The target is a winged helix-turn-helix transcriptional regulator from Sphingomonadaceae.

Target sequence: MCVETNLIGDVPLRQAESDEIFHHLTRRWVLQILMALNSRQMRFTCLRRAIPKVSANVLTARLRELETARLITRTNLPPPTVYQVYELGPLAQDLRPALDHLEHWKLHLSEFNRSTPLDDEQ

Starting nanobody (VHH), numbered sequentially along the chain: EVQLVESGGGLVQPGGSLRLSCAASGRTFSGNKMGWFRQAPGKGRELVASINSLGNLTYYPDSVEGRFTISRDNAKRMVYLQMNSLRAEDTAVYYCAADYYGYDPDLVGYWGQGTQVTVSS

Here is the predicted structure of the unmutated complex.
């Protein structure tokens, strides 16, 4: 049963802060970005390959939002490379076990699709 | 940088077993997702086993599930692939891989040199 609450103290502010951070996780492509970065640091082009349906403009916007939210960080690789990579940021470190389980499930889903005939008659 | 060295390949009869080893050196091994890919002649590399950094989540495609077992020893920086009930179609070069996403070989961070497994009667 949902009960209306009379808000007291800091509870609504802390829920609003965590809800705002969690809102970033529900944006399109964000889960795929985090799953890819859970596997390794990646430059932009590797992220495009990991998420082939995302456009460059959308990926750029999501990466900026995630960086601002501290869910990812952008770093320069030490020489001899001269490009930037993305990796999971400090607020996303506790997500790694959940991201591991999502990738594990996704790998099994892909095998199920290959082993079970998809609606080929369609 | 991570360096990966495979060993344990060889010639085996159908129904036989082999155990592949992968020694990792370089940066911290315990944070790497590890896996084994194989490449048969004229084909692309395909994922045959994966294990997450903690070792508690493993994946196998249906073609090898029940026959192959991946394991890791983080203290020794080793990854193993136990291959049982080998079949002729398992003949391939087997590669240790680190820091990969999904089963796309172009998203692999590091490869070993490969070790040949030949299953022949």
């Amino acid at each position: 049963m949902c009960v209306e609450t009379n808000l007291i103290g800091d509870v609504p502010l802390r829920q609003a802060e965590s809800d705002e951070i969690f809102h970033h996780l529900t944006r399109r492509w964000v889960l795929q970005i985090l799953m890819a970065l859970n596997s390794r640091q990646m430059r932009f082009t590797c992220l495009r390959r990991a998420i082939p349906k995302v456009s460059a403009n959308v990926l750029t916007a999501r990466l900026r939002e995630l960086e601002t939210a501290r869910l990812i960080t952008r770093t320069n690789l030490p020489p001899p490379t001269v490009y930037q990579v993305y990796e999971l940021g400090p607020l996303a470190q506790d997500l790694r076990p959940a991201l591991d389980h999502l990738e594990h499930w996704k790998l099994h889903l892909s095998e199920f699709n290959r082993s079970t005939p998809l609606d080929d008659e369609q | 940088e991570v360096q990966l060295v495979e060993s344990g390949g060889g010639l085996v009869q159908p129904g036989g077993s082999l155990r592949l080893s992968c020694a990792a050196s370089g940066r911290t091994f315990s944070g790497n997702k590890m896996g084994w890919f194989r490449q048969a002649p004229g084909k692309g590399r395909e994922l045959v086993a994966s294990i997450n950094s903690l070792g508690n989540l493993t994946y196998y495609p249906d073609s090898v599930e029940g026959r192959f077992t991946i394991s890791r020893d983080n203290a020794k920086r080793m990854v193993y692939l136990q291959m049982n009930s080998l079949r002729a179609e398992d003949t391939a070069v087997y590669y240790c891989a680190a820091d990969y996403y999904g089963y796309d070989p172009d998203l692999v961070g590091y490869w070993g040199q490969g070790t040949q497994v030949t299953v022949s009667s």

All structures and binding outcomes here were computed, and none was measured.

## Mutant 1: Y59H, Y101N

Mutating the binder's Y59 and Y101 together ranked far lower than the start and left no reliable pose. Y59, in CDR2, had lain against the target's L107, H108 and E111. Y101, in CDR3, had covered target M35, A36, S39, A50 and E103 and hydrogen-bonded to K106. Smaller, more polar side chains probably suited these partly hydrophobic surfaces poorly.

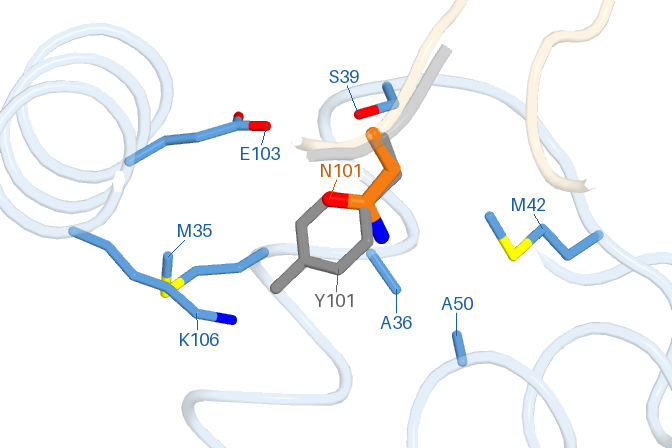
Y101N near target M35, A36, S39 and A50, with the old side chain gray, the new one orange and target residues blue. Only one of the repeated predictions is pictured each time, with dashes for its possible hydrogen bonds; only those that persist from model to model count as bonds in the text.

## Mutant 2: Y101R, G102Y, L107D

These CDR3 mutations were expected to hurt greatly, and the complex could not be modelled with confidence. The binder's L107 had nestled against target C46, R49 and A50, while G102 had made a backbone hydrogen bond to target E103. Charges replacing packed side chains, or a ring replacing a flexible glycine, could each have been responsible.

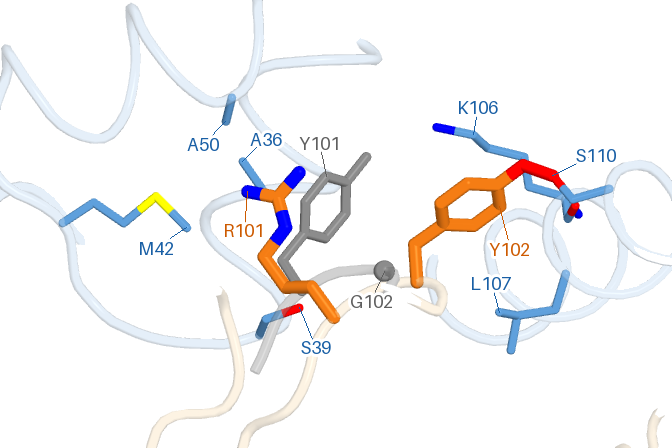
Y101R and G102Y near target A36, S39, A50 and K106.

## Mutant 3: Y103T, D104W

This CDR3 pair ranked far lower, with no dependable placement on the target. Binder Y103 had rested on target L107 and S110, and binder D104 had formed a salt bridge with R49. Threonine has less reach than tyrosine and tryptophan has no charge, so both interactions were plausibly lost.

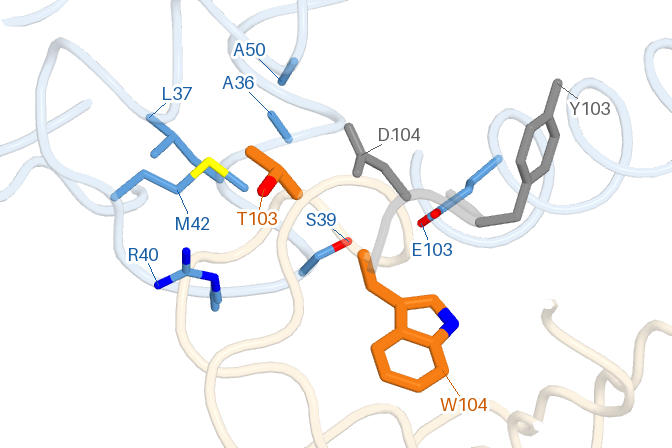
Y103T and D104W, overlaid on the earlier design's pose, with target A36, S39, R40 and A50.

## Mutant 4: Y101W, G102P

With Y101W and G102P the ranking was essentially unchanged, and the start remained the working design. W101 kept target M35, A36 and A50 but gave up S39, E103 and K106. Proline, which lacks a backbone NH, lost the bond to target E103 and leaned on target L107 instead. Binder Y103 gained packing on K106, while binder Y100 lost its backbone bond to S39. New packing may have offset lost hydrogen bonds.

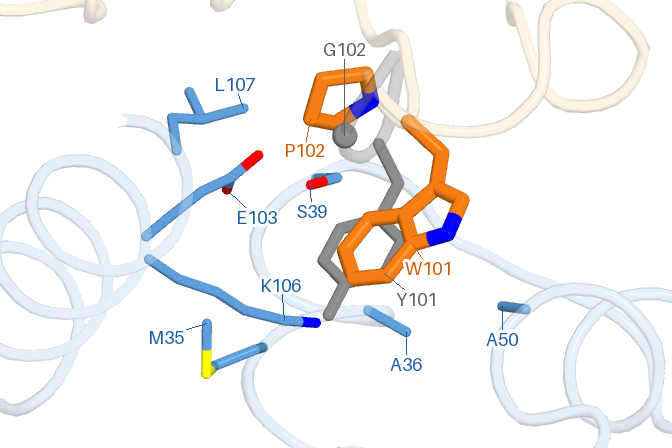
Y101W and G102P among target M35, A36, A50, E103 and L107.

## Mutant 5: Y59F, D106W

Y59F with D106W ranked higher and became the working design. F59 still covered target L107, H108 and E111, though without the hydroxyl that had bonded to E111. In CDR3, W106 kept the packing on target R49 but surrendered the salt bridge. Binder Y101 also lost its bond to target K106.

The design thus improved while shedding polar contacts. Tryptophan can lie flat against an arginine, and binder D104 still supplied a countercharge, which may explain the gain. Neither mutation was tested alone.

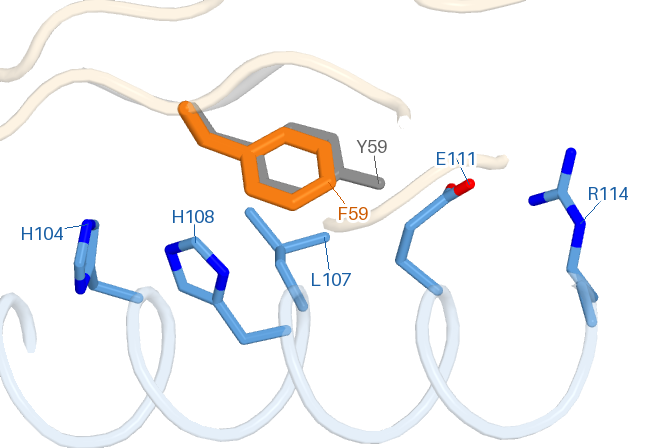
Y59F beside target L107, H108 and E111.

## Mutant 6: D99N, L107W

These CDR3 substitutions were expected to hurt badly, and no convincing pose emerged. Binder D99 had sat against target R40, and asparagine removed its complementary charge. Tryptophan may also have been too bulky for the leucine's place beside target C46, R49 and A50.

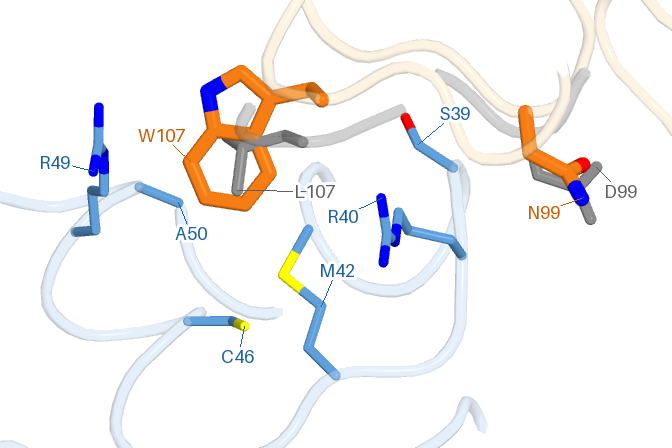
L107W and D99N near target R40, C46, R49 and A50.

## Mutant 7: L57I, F59Y, D104Q

The triple mutant ranked far below the working design, its placement uncertain. Binder L57, in CDR2, had packed against target D100, H101 and H104. Since tyrosine at 59 had been compatible with the starting pose, the likelier causes were isoleucine's different branching or glutamine's inability to form a salt bridge with target R49.

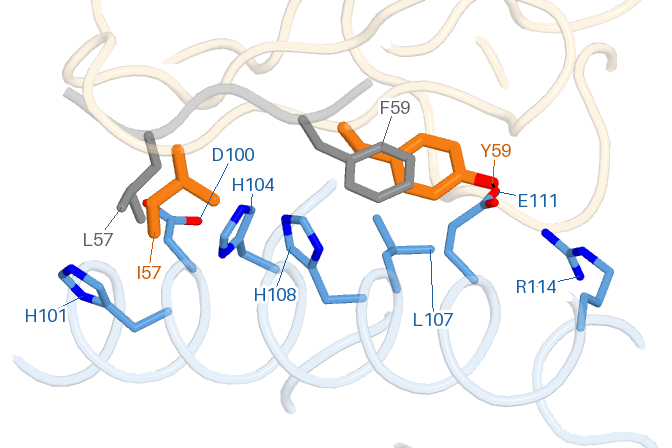
F59Y and L57I along target D100, H101, H104, L107 and E111.

## Mutant 8: S50Y, N56D, Y100V

Together, S50Y, N56D and Y100V were expected to help, and all were carried into the working design. In CDR2, S50 had only grazed target L107, whereas Y50 packed against it. Position 56 made no lasting contact before or after. In CDR3, V100 preserved the backbone hydrogen bond to target S39, which evidently needed no aromatic ring.

The binder's K33, in CDR1, also gained packing on target N38, S39 and E103. Fuller coverage of the target's leucine and a better-seated lysine were plausible reasons for the gain, though no single mutation could be credited.

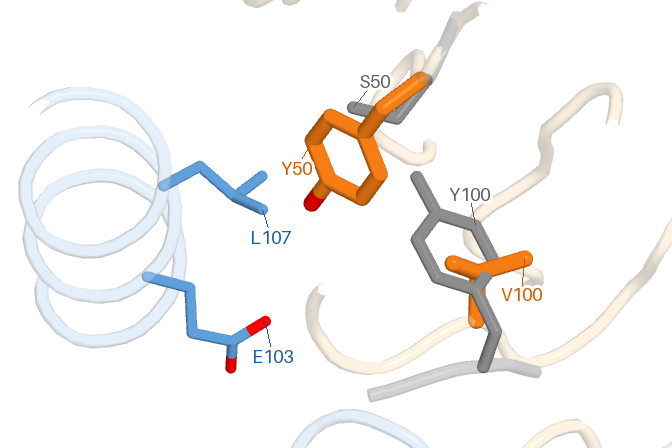
Y100V and S50Y with target E103 and L107.

## Mutant 9: N52R, V100A

Combining N52R and V100A ranked far lower and gave no trustworthy complex. Binder N52, in CDR2, had only brushed target D100, and an arginine may have crowded the site despite its favorable charge. Alanine could in principle keep the backbone bond to target S39, but perhaps supported the loop less well.

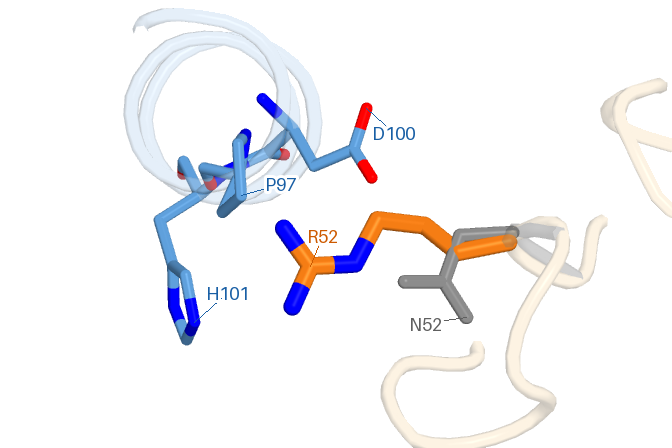
N52R, superimposed on the earlier design's pose, near target P97, D100 and H101.

## Mutant 10: F59I, D99G

This pair was expected to hurt. I59 touched target H104 and L107 but no longer H108 or E111. The binder's framework residue D62 stopped packing on E111, and binder Y103 lost a hydrogen bond to that residue's backbone. G99 traded packing on target R40 for a backbone bond. The losses around E111 suggested that hydrophobicity at 59 was insufficient without a ring's reach.

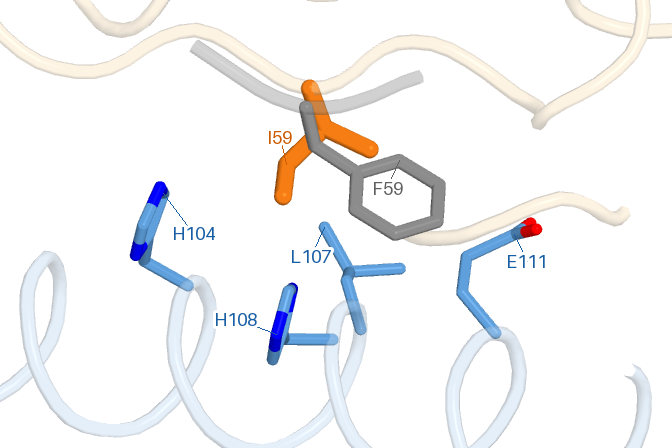
F59I beside target H104, L107, H108 and E111.

## Mutant 11: Y101W, L107Y

Placing these larger aromatics in CDR3 ranked far lower. Y107 made no persistent contact, forfeiting the leucine's packing on target C46, R49 and A50 and its backbone bond to R40. W101 reached target M42 but left M35 and E103. Binder K33 lost target N38 and S39, and binder D62 lost its bond to S115. A new salt bridge from binder D99 to R40 apparently could not compensate.

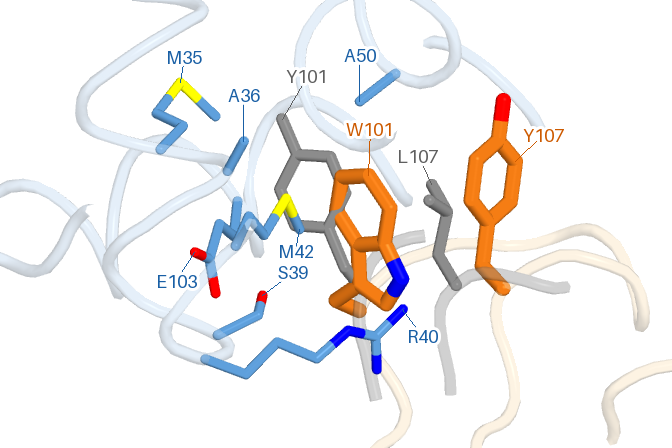
Y101W and L107Y near target M35, A36, R40, M42 and A50.

## Mutant 12: K33S, L57S, T58S

Serine at these binder positions was expected to hurt severely, and the pose became unreliable. K33 had packed on target N38, S39 and E103, and by this stage its salt bridge was with target D100, having been with E103 at the start. L57 and T58 had held target H104 through packing and a backbone bond, respectively. Serine probably offered too little bulk, and it could not replace the lysine's charge.

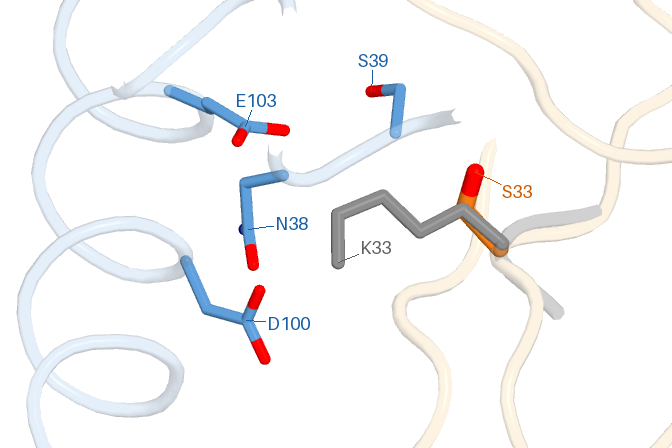
K33S, laid over the earlier design's pose, with target N38, S39, D100 and E103.

## Mutant 13: G31N, L57V, Y101W

This combination ranked far lower. Position 31, in CDR1, made no stable contact either way, and W101 retained all the tyrosine's packing partners. V57, however, kept only target H104, losing D100 and H101, and binder K33 came away from target E103. Valine's shorter reach was the most visible defect, although the other mutations could have contributed.

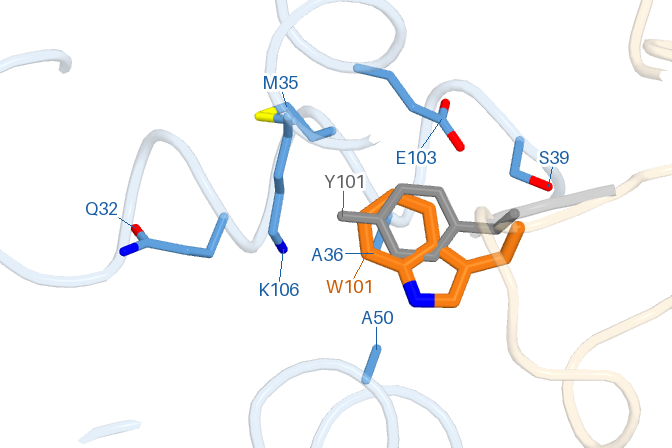
Y101W among target M35, A36, S39, A50 and E103.

## Mutant 14: F59D, D104A

F59D with D104A was expected to hurt substantially. D59 touched only target L107, and its negative charge was probably unwelcome near E111. Binder Y103 lost its hydrogen bonds to E111, and binder D62 its bond to S115. Meanwhile A104 lost the salt bridge to target R49, so both CDR2 and CDR3 gave up anchoring contacts.

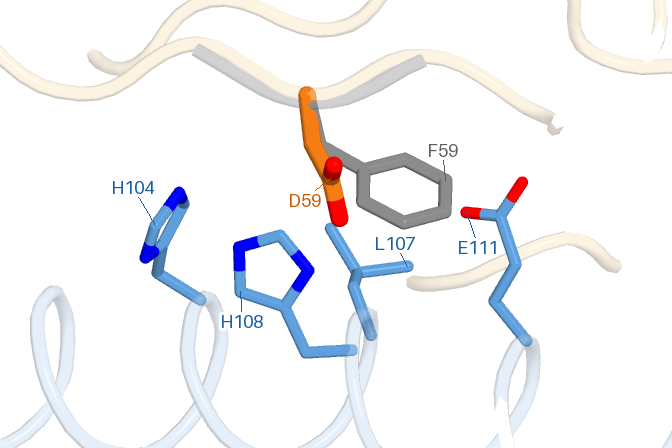
F59D near target H104, L107, H108 and E111.

## Mutant 15: Y50R, L57F

These CDR2 mutations ranked lower. R50 kept contact with target L107 and added a salt bridge to target E103, while F57 had the same partners as leucine. However, binder K33 lost its packing on E103, and binder T58 its backbone bond to target H104. The larger or newly charged side chains may have displaced their neighbors.

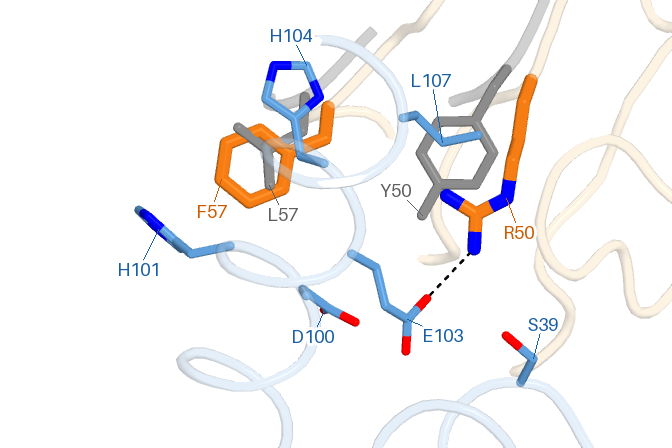
L57F and Y50R with target D100, H101, E103, H104 and L107.

## Mutant 16: K33R, Y101W, L107E

This mutant ranked far lower, and no credible pose was found. Arginine preserved the charge at binder position 33 but changed its shape, and tryptophan enlarged the ring facing target M35 and A36. Glutamate at 107 might have paired with target R49, but it was probably a poor substitute for leucine against C46 and A50.

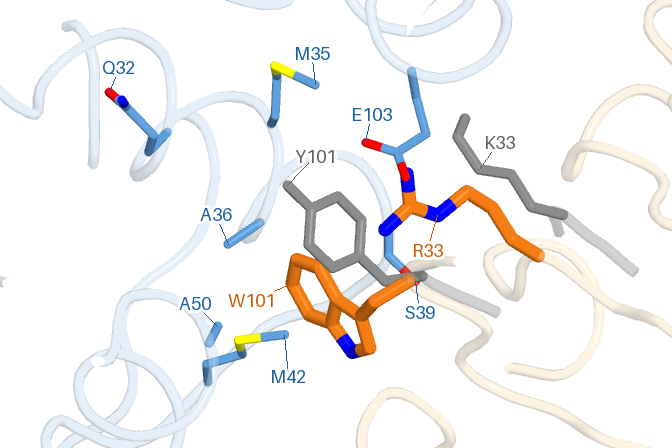
Y101W and K33R near target M35, A36, S39 and E103.

## Mutant 17: L57Y, V100R, V108D

These mutations were expected to hurt greatly and left the binder without a well-defined position. Tyrosine may have overfilled the space beside target D100, H101 and H104. The others put charges into CDR3, at the residue bonded to target S39 and at one that had only skimmed R40. Their separate effects could not be resolved.

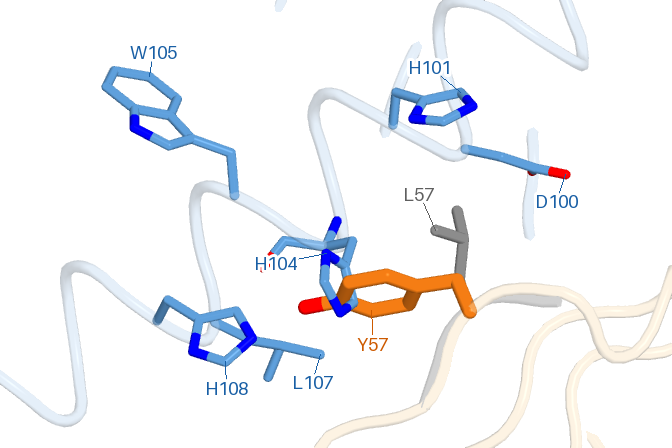
L57Y, overlaid on the earlier design's pose, beside target D100, H101 and H104.

## The final design

The best design was mutant 8, carrying S50Y, N56D, Y59F, Y100V and D106W. It ranked far higher than the start, with a moderately confident predicted interface.

Final sequence: EVQLVESGGGLVQPGGSLRLSCAASGRTFSGNKMGWFRQAPGKGRELVAYINSLGDLTFYPDSVEGRFTISRDNAKRMVYLQMNSLRAEDTAVYYCAADVYGYDPWLVGYWGQGTQVTVSS

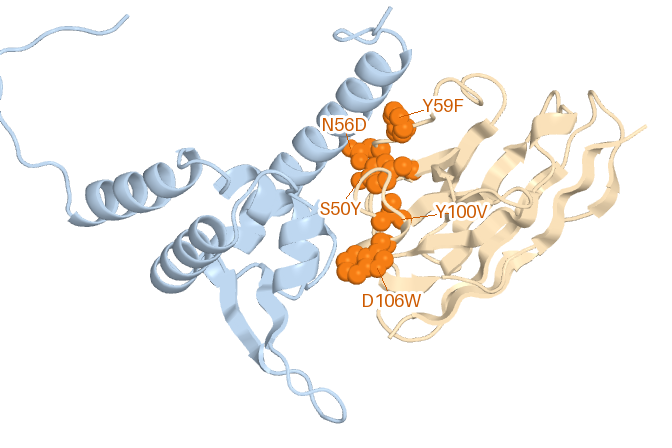
The final complex, with the target pale blue, the binder pale orange and side chains that differ from the start as orange spheres.

The predictions favored aromatic coverage of the target's L107 to E111 stretch by binder Y50, F59 and Y103, with D62 hydrogen-bonding to E111 and S115. They favored leucine at binder position 57 against target D100, H101 and H104, and lysine at 33 near the acidic D100 and E103. Across the site, the preferred arrangement had binder Y101 over target M35, A36 and A50, binder L107 against C46, R49 and A50, and binder D104 and W106 sharing R49. Backbone bonds from binder T58, V100 and L107 completed the fit.

The changes to avoid were replacing either leucine, removing the charge at binder position 104, losing the ring at 59, and putting small polar or charged residues at 101. Tryptophan at 101 never appeared in an improved design. Because every mutant combined mutations, these preferences remained inferences, but they consistently favored well-fitted packing over extra bulk or an added salt bridge.